Substitutions in an antibody Fv modelled against a PRC-barrel domain protein

The target was a PRC-barrel domain-containing protein from Sorangium cellulosum.

Target sequence: MRLTYEQDVRGHSVVDAEGSVIGEVEQLYLDSESMRLAGLRIKLRSEAAEVLGVQHGLFRAGFLDVPAEAIQSLGQAVVLRIQARTLLTPPVSGRPGSPS

Starting Fv, with the heavy and light chains each numbered sequentially: VH: QVQLVQSGSELKKPGASVKVSCKASEYTKTNYVINWVKQAPGQGFEWMGWIITENGVPTYAQGFTGRFVFSLDTSVSTAYLQISSLKAEDTATYYCANNRGGALHYWGQGTTVTVSS VL: DVVMTQTPPSLPVNPGEPASISCRSSQSLDDDYYPIYLHWYLQKPGQSPQLLIYKVSNRASGVPDRFSGSGSGTDFTLKISWVEAEDVGVYFCSQNPVLSSTFGGGTKLEIK

Here is the predicted structure of the unmutated complex.
Amino acid sequence: MRLTYEQDVRGHSVVDAEGSVIGEVEQLYLDSESMRLAGLRIKLRSEAAEVLGVQHGLFRAGFLDVPAEAIQSLGQAVVLRIQARTLLTPPVSGRPGSPS
Amino acid sequence: QVQLVQSGSELKKPGASVKVSCKASEYTKTNYVINWVKQAPGQGFEWMGWIITENGVPTYAQGFTGRFVFSLDTSVSTAYLQISSLKAEDTATYYCANNRGGALHYWGQGTTVTVSS
Amino acid sequence: DVVMTQTPPSLPVNPGEPASISCRSSQSLDDDYYPIYLHWYLQKPGQSPQLLIYKVSNRASGVPDRFSGSGSGTDFTLKISWVEAEDVGVYFCSQNPVLSSTFGGGTKLEIK
Repeated sequence: MRLTYEQDVRGHSVVDAEGSVIGEVEQLYLDSESMRLAGLRIKLRSEAAEVLGVQHGLFRAGFLDVPAEAIQSLGQAVVLRIQARTLLTPPVSGRPGSPS
Repeated sequence: QVQLVQSGSELKKPGASVKVSCKASEYTKTNYVINWVKQAPGQGFEWMGWIITENGVPTYAQGFTGRFVFSLDTSVSTAYLQISSLKAEDTATYYCANNRGGALHYWGQGTTVTVSS
Repeated sequence: DVVMTQTPPSLPVNPGEPASISCRSSQSLDDDYYPIYLHWYLQKPGQSPQLLIYKVSNRASGVPDRFSGSGSGTDFTLKISWVEAEDVGVYFCSQNPVLSSTFGGGTKLEIK
């Protein structure tokens, strides 16, 4: 069994599947029924919040919640399996294509 | 458009060190990652890890956690791969690469390091 | 770890004929919600790799439409509908996005 403390993840950079650094981990969410990791709250960089269209301001950070399924790894950096923009659109079943 | 320009090829003796540079030309973002990839002669690719260009936090693939160090000089938009205590098996072409569309889209031209007695 | 196995290791083809390269993963790359991060690269002699196809079937910019990718689960295919002399080189598949990328062993395409 491998254990990771929340303090060892909070503040770590978050990188999405495009290789973009979008922010840092603000907090973890647990599913209160299963007691499993449900997701993360990401404190977005201002540039990332603007690109993603997430509300923010000079005195207010933007946030993005990431479900556990979208997390590839938790380490010195948190890596997402998907582009951050995908988290603002509900996932679809199957194999979505990208336009070219 | 990102272009990655690497330092020139090097001939080294066992036990020496080498430092390969990778500079992003013209269109540099500070919020991305630079990957390092090894290709031994006549072989496929091994992903070595990456470094976050914003804060210099590296992540190393298994097998590349000892003698290999990723670093940055943000003043010149340059990432570095340093290999210490060079061994013959370090003879390879080393690439830096940047992601787009979920894949390694932009590749440097490669730096060949040859380790021979 | 996910192991990527390519076949064939060498593929001699006459100019103008089709070619097909297979990539098999040791475990399914399918996901109910997210894209399959399976990519194809070409390394021409003496050059760095270039991306051909990303996320199974999307052509990278500047890649001719005679290149196409398909597949799901553990089985993926790169097809060239008409081989030209400039297509010679070693083709590699890869999986995973930023961390822990793994590559197939390569398929050398040659002109007969």

All structures and binding effects described here were predicted by computation, and none was measured.

1. The first variant combined heavy V57I and heavy G102R, and it underperformed the starting design in silico. Heavy Val57, in CDR-H2, had rested against target Gln76, while the backbone of heavy Gly102, in CDR-H3, had hydrogen-bonded to target Glu18. The variant could not be placed reliably on the target, so its contacts were unknown. A long arginine might have crowded a loop that approached the target through its backbone, but the isoleucine could also have been responsible. Neither substitution was kept.

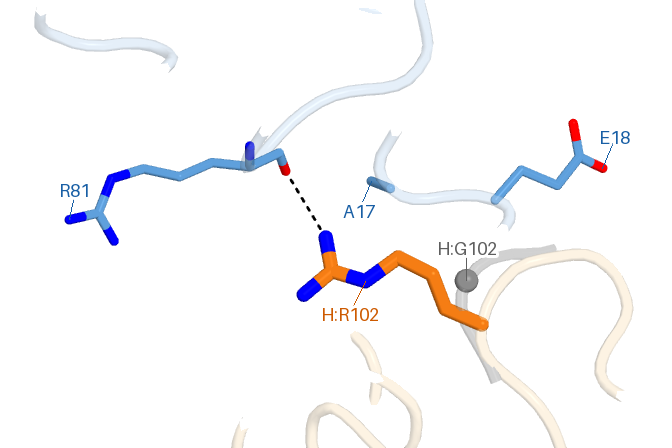
Heavy G102R is shown near target Ala17, Glu18 and Arg81, with the old side chain in gray, the new one in orange and target residues in blue. Here and below, any dashes link polar atoms that lie close in one sampled model; the discussion ignores those that don't recur across predictions.

2. Predicted affinity fell with heavy E54W. In the starting design, heavy Glu54 in CDR-H2 formed a salt bridge with Arg45 in a target loop, whereas the tryptophan variant had no dependable modelled arrangement. Tryptophan can stack against arginine, but it is bulky and offers no countercharge. The loss of the ion pair, the added volume or both probably accounted for the result, and the glutamate was retained.

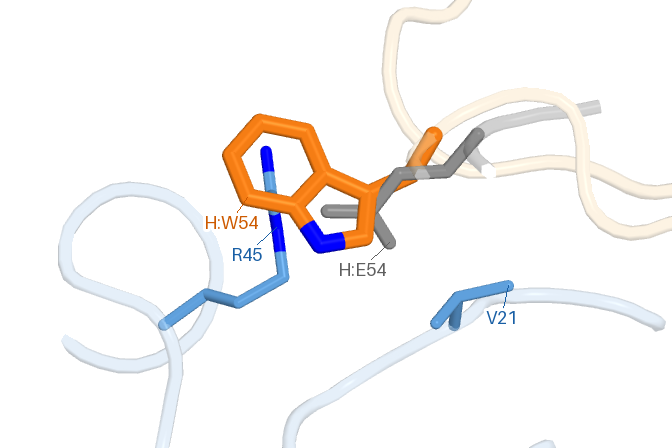
Heavy E54W is shown with target Val21 and Arg45.

3. Light Y34K and light R59Q, made together, left predicted affinity essentially unchanged. Light Tyr34, in CDR-L1, had lain against target Ala70, Ile82 and Thr86; the lysine lay against target Arg81 instead, bringing like charges close. Light position 59, in CDR-L2, had no consistent contact with either side chain. Nearby, light Tyr37 gained packing and a hydrogen bond with target Glu18, light Val98 replaced light Pro97 against target Gln72, and light Tyr33 left target Pro91. These gains and losses may have cancelled, and the starting design remained the best design so far.

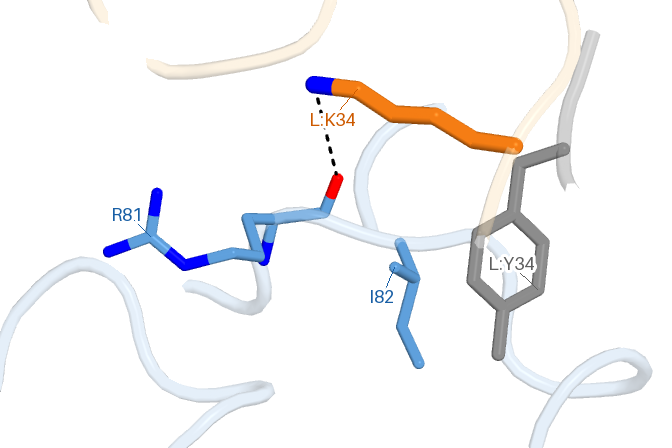
Light Y34K is shown with target Arg81 and Ile82, the old binder being superimposed on the new pose.

4. The variant carrying light D32P performed about as well as the starting design in silico. Light Asp32, in CDR-L1, had only grazed target Val92 and Ser93, and the proline made no lasting contact, although light Leu99 gained packing against target Gln72. Removing a charge and restricting the backbone to so little effect suggested that this position was peripheral. The substitution was not carried forward.

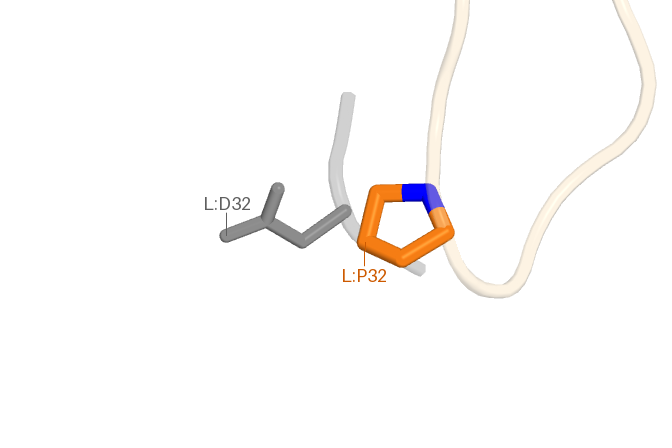
Light D32P is shown with no target residue close enough to be drawn.

5. Heavy V33L together with heavy I34M, both in CDR-H1, produced a predicted gain. Heavy Val33 had packed against Val15 in a target strand, and the longer leucine kept this contact while also reaching Gly19 in the adjoining loop. Heavy position 34 did not steadily touch the target before or after. Heavy Gly102 added a backbone-to-backbone hydrogen bond with target Glu18, and light Tyr37 also bonded to that glutamate. Meanwhile, heavy Trp50 and Ile52 drew away from target Val15, and light Tyr33 from target Pro91. Fuller nonpolar coverage by leucine was a plausible explanation, although an indirect contribution from methionine could not be excluded. Both substitutions were kept, making this the best design so far.

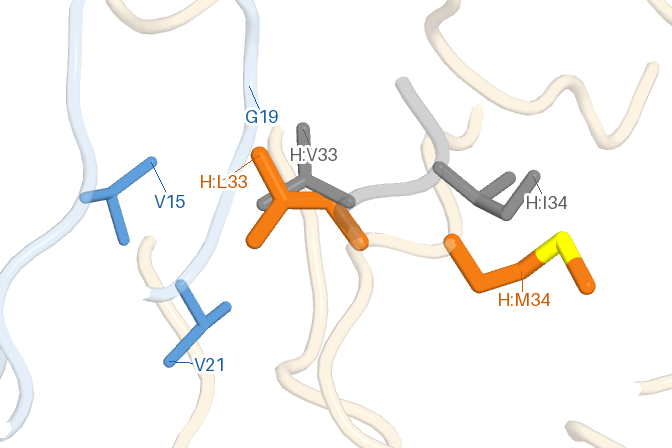
Heavy V33L and I34M are shown with target Val15, Gly19 and Val21.

6. The pairing of light Y37R and light K55V was expected to hurt binding. Both original residues had engaged target Glu18: light Tyr37 in CDR-L1 hydrogen-bonded to it and packed against it and target Ala17, while light Lys55 in CDR-L2 formed a salt bridge with it. No trustworthy complex emerged for the variant. Arginine could in principle have replaced the lysine's charge, but moving that charge while removing the aromatic ring apparently did not suit this loop. The individual effects could not be separated, and both substitutions were discarded.

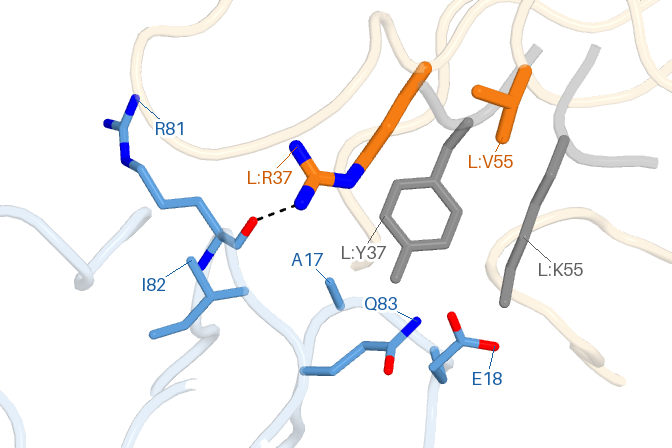
Light Y37R and K55V are shown with target Ala17, Glu18, Arg81, Ile82 and Gln83.

7. Introducing heavy P58Y and heavy G102Y gave a predicted loss against the best design so far. Heavy Pro58, in CDR-H2, had merely brushed target Gln76, whereas heavy Gly102 had held target Glu18 through backbone hydrogen bonds. The variant's position on the target was too uncertain for contacts to be assigned. As in variant 1, a large side chain at heavy position 102 accompanied a poorer prediction, which hinted at limited room there, but in neither case was it tested alone. Both tyrosines were dropped.

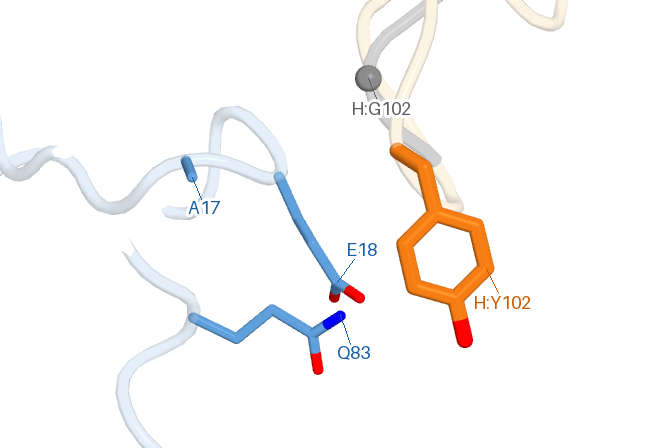
Heavy G102Y is shown with target Ala17, Glu18 and Gln83.

8. Heavy Y32I made no appreciable difference to predicted affinity. The tyrosine at this CDR-H1 position had only lightly touched target Val21, and the isoleucine did the same. Heavy Gly102 lost a backbone hydrogen bond to target Glu18 without evident cost. The aromatic ring therefore seemed dispensable in this background, but nothing favored its replacement and the tyrosine stayed.

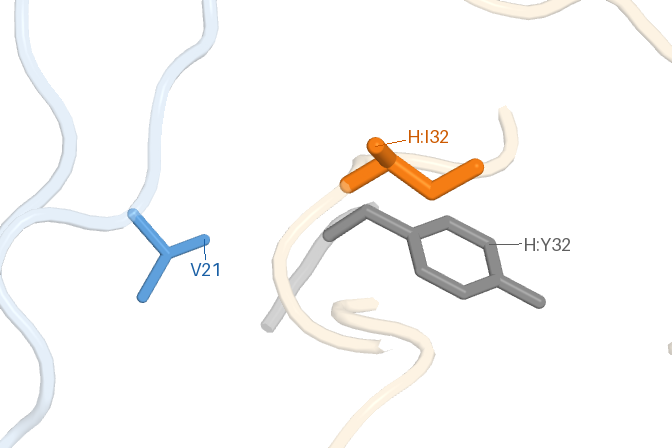
Heavy Y32I is shown beside target Val21.

9. Predicted affinity rose sharply with light Y34T. In the best design so far, light Tyr34 had packed against target Arg81 and Ile82, and the threonine retained only the contact with Ile82. Light Val98 gained packing against target Glu18, while heavy Gly102 lost a backbone hydrogen bond to that residue. These modest changes did not readily explain so large a gain. Possibly the ring had fitted awkwardly, and a smaller side chain let CDR-L1 settle more comfortably. This variant became the best design so far.

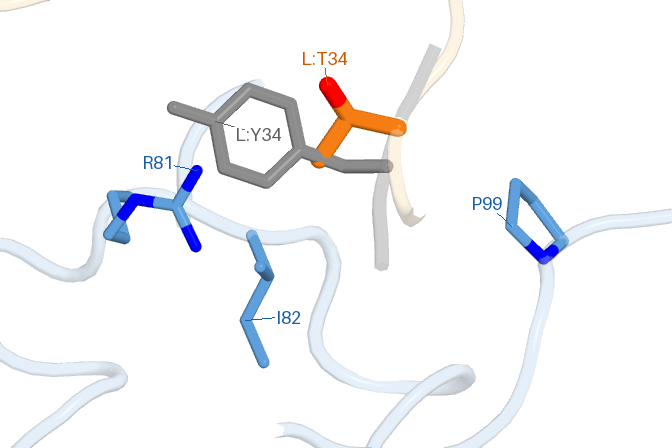
Light Y34T is shown with target Arg81, Ile82 and Pro99.

10. Heavy G102A was expected neither to help nor to hurt. The backbone-to-backbone hydrogen bond between heavy Gly102 and target Glu18 disappeared, leaving the alanine in only glancing contact with target Ala17 and Glu18. Thus neither glycine nor that bond appeared essential. A methyl group was tolerated, which remained compatible with a size limit on the much larger arginine and tyrosine. The glycine was left in place.

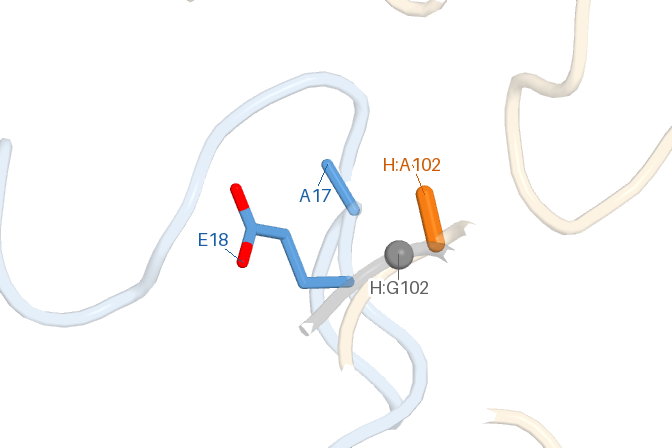
Heavy G102A is shown with target Ala17 and Glu18.

11. With light T34E, the variant outperformed the best design so far in silico. Threonine had packed only against target Ile82. Glutamate preserved that contact, extended it to target Gln83, and formed hydrogen bonds with the backbone and side chain of Gln83 and with Thr86 in the target helix. Light Val98 lost its packing against target Glu18. The flexible glutamate evidently had the reach to bring its carboxylate to these hydrogen-bond donors, which probably explained the gain. It was carried forward in the new best design so far.

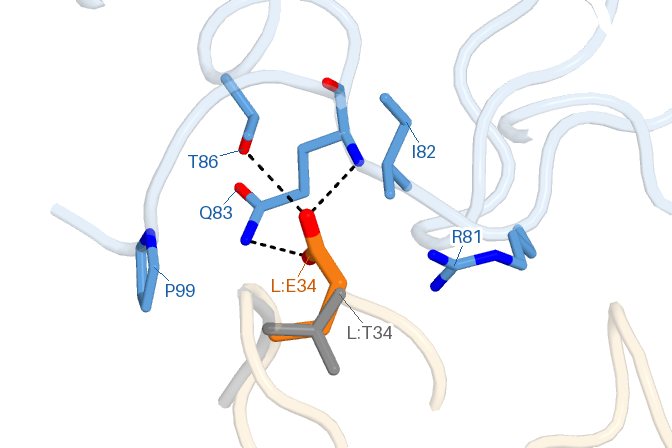
Light T34E is shown with target Arg81, Ile82, Gln83, Thr86 and Pro99.

12. A large predicted loss followed heavy L33N. Heavy Leu33 had covered target Val15 and Gly19, whereas asparagine gave up that packing and hydrogen-bonded to the Gly19 backbone. Because the two side chains are similar in size, the result pointed to polarity: an amide is costly to strip of water, and the new bond apparently could not compensate for the lost hydrophobic contact. This agreed with the packing of both valine and leucine against target Val15, and leucine was retained.

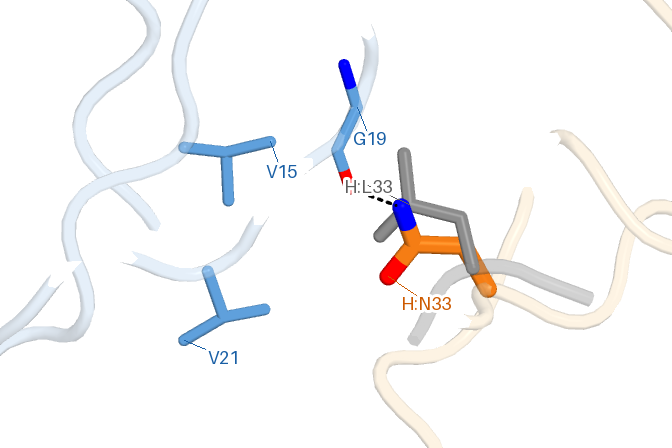
Heavy L33N is shown with target Val15, Gly19 and Val21.

13. Light V98S, in CDR-L3, lowered predicted affinity. Light Val98 had sat against target Ala17 and Gly19, but the serine touched target Gln72 instead. Heavy Ile52 also lost its packing against target Val21, and light Leu99 no longer met target Gln72. The branched, nonpolar valine probably helped seat the Fv against the small residues of the target loop, and its removal appeared to affect both chains. The serine was not adopted.

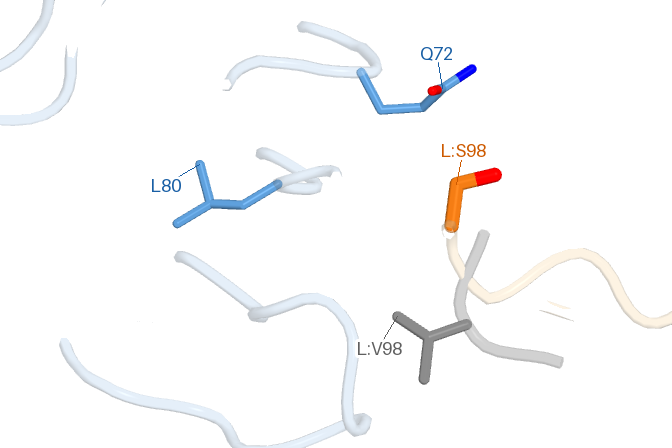
Light V98S is shown with target Gln72 and Leu80, the old binder being superimposed on the new pose.

14. Predicted affinity held level with heavy P58V. The proline's marginal contact with target Gln76 was lost, the valine found no steady partner, and heavy Asn99 gained packing against target Gly19. Proline thus seemed unnecessary here. This lent some support to suspecting heavy G102Y in variant 7, although tolerance of valine did not establish tolerance of tyrosine. The best design so far was unchanged.

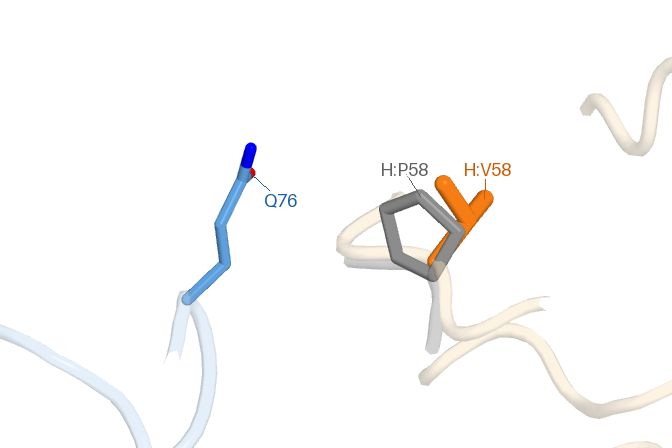
Heavy P58V is shown beside target Gln76.

15. Light E34I underperformed the best design so far in silico. Isoleucine still packed against target Ile82, but lost the glutamate's packing against target Gln83 and its hydrogen bonds to Gln83 and Thr86. Light Val98 regained contact with target Glu18, so the pattern resembled that seen with threonine. The loss supported the inference that glutamate's advantage came from polar interactions, which a hydrocarbon side chain cannot make. The glutamate was kept.

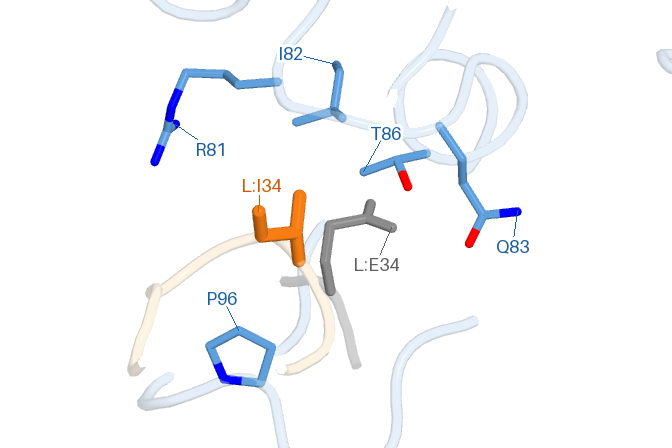
Light E34I is shown with target Arg81, Ile82, Gln83, Thr86 and Pro96.

The best design overall was variant 11, which differed from the start by heavy V33L, heavy I34M and light Y34E. It far outperformed the starting design in silico, although its modelled interface carried only moderate confidence.

Final sequence: VH: QVQLVQSGSELKKPGASVKVSCKASEYTKTNYLMNWVKQAPGQGFEWMGWIITENGVPTYAQGFTGRFVFSLDTSVSTAYLQISSLKAEDTATYYCANNRGGALHYWGQGTTVTVSS VL: DVVMTQTPPSLPVNPGEPASISCRSSQSLDDDYEPIYLHWYLQKPGQSPQLLIYKVSNRASGVPDRFSGSGSGTDFTLKISWVEAEDVGVYFCSQNPVLSSTFGGGTKLEIK

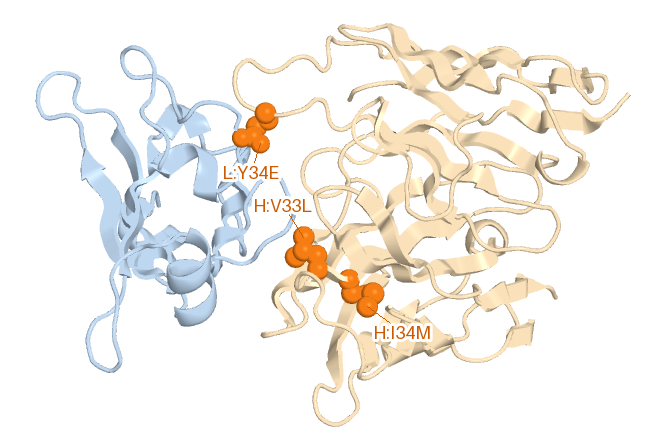
The whole final complex is shown with the target in pale blue, the binder in pale orange and the side chains that differ from the start as orange spheres.

Taken together, the predictions favored nonpolar side chains over the target surface from Val15 to Val21, particularly leucine at heavy position 33 against Val15 and Gly19, and valine at light position 98 against Ala17 and Gly19. At light position 34 they favored glutamate, which could touch target Ile82 while hydrogen-bonding to Gln83 and Thr86. They also favored keeping heavy Glu54 opposite target Arg45, and light Tyr37 and Lys55, tested only as a pair, around target Glu18. Heavy Trp50, Ile52 and Val57 and light Tyr33 and Leu99 supplied further packing, and heavy Asn55 and light Asn96 supplied hydrogen bonds, but none was varied alone. Heavy positions 32 and 58 and light position 32 tolerated isoleucine, valine and proline, respectively. The predictions argued against small polar replacements at heavy 33 and light 98, tryptophan at heavy 54, a return to tyrosine or a purely nonpolar residue at light 34 and, more tentatively, large side chains at heavy 102.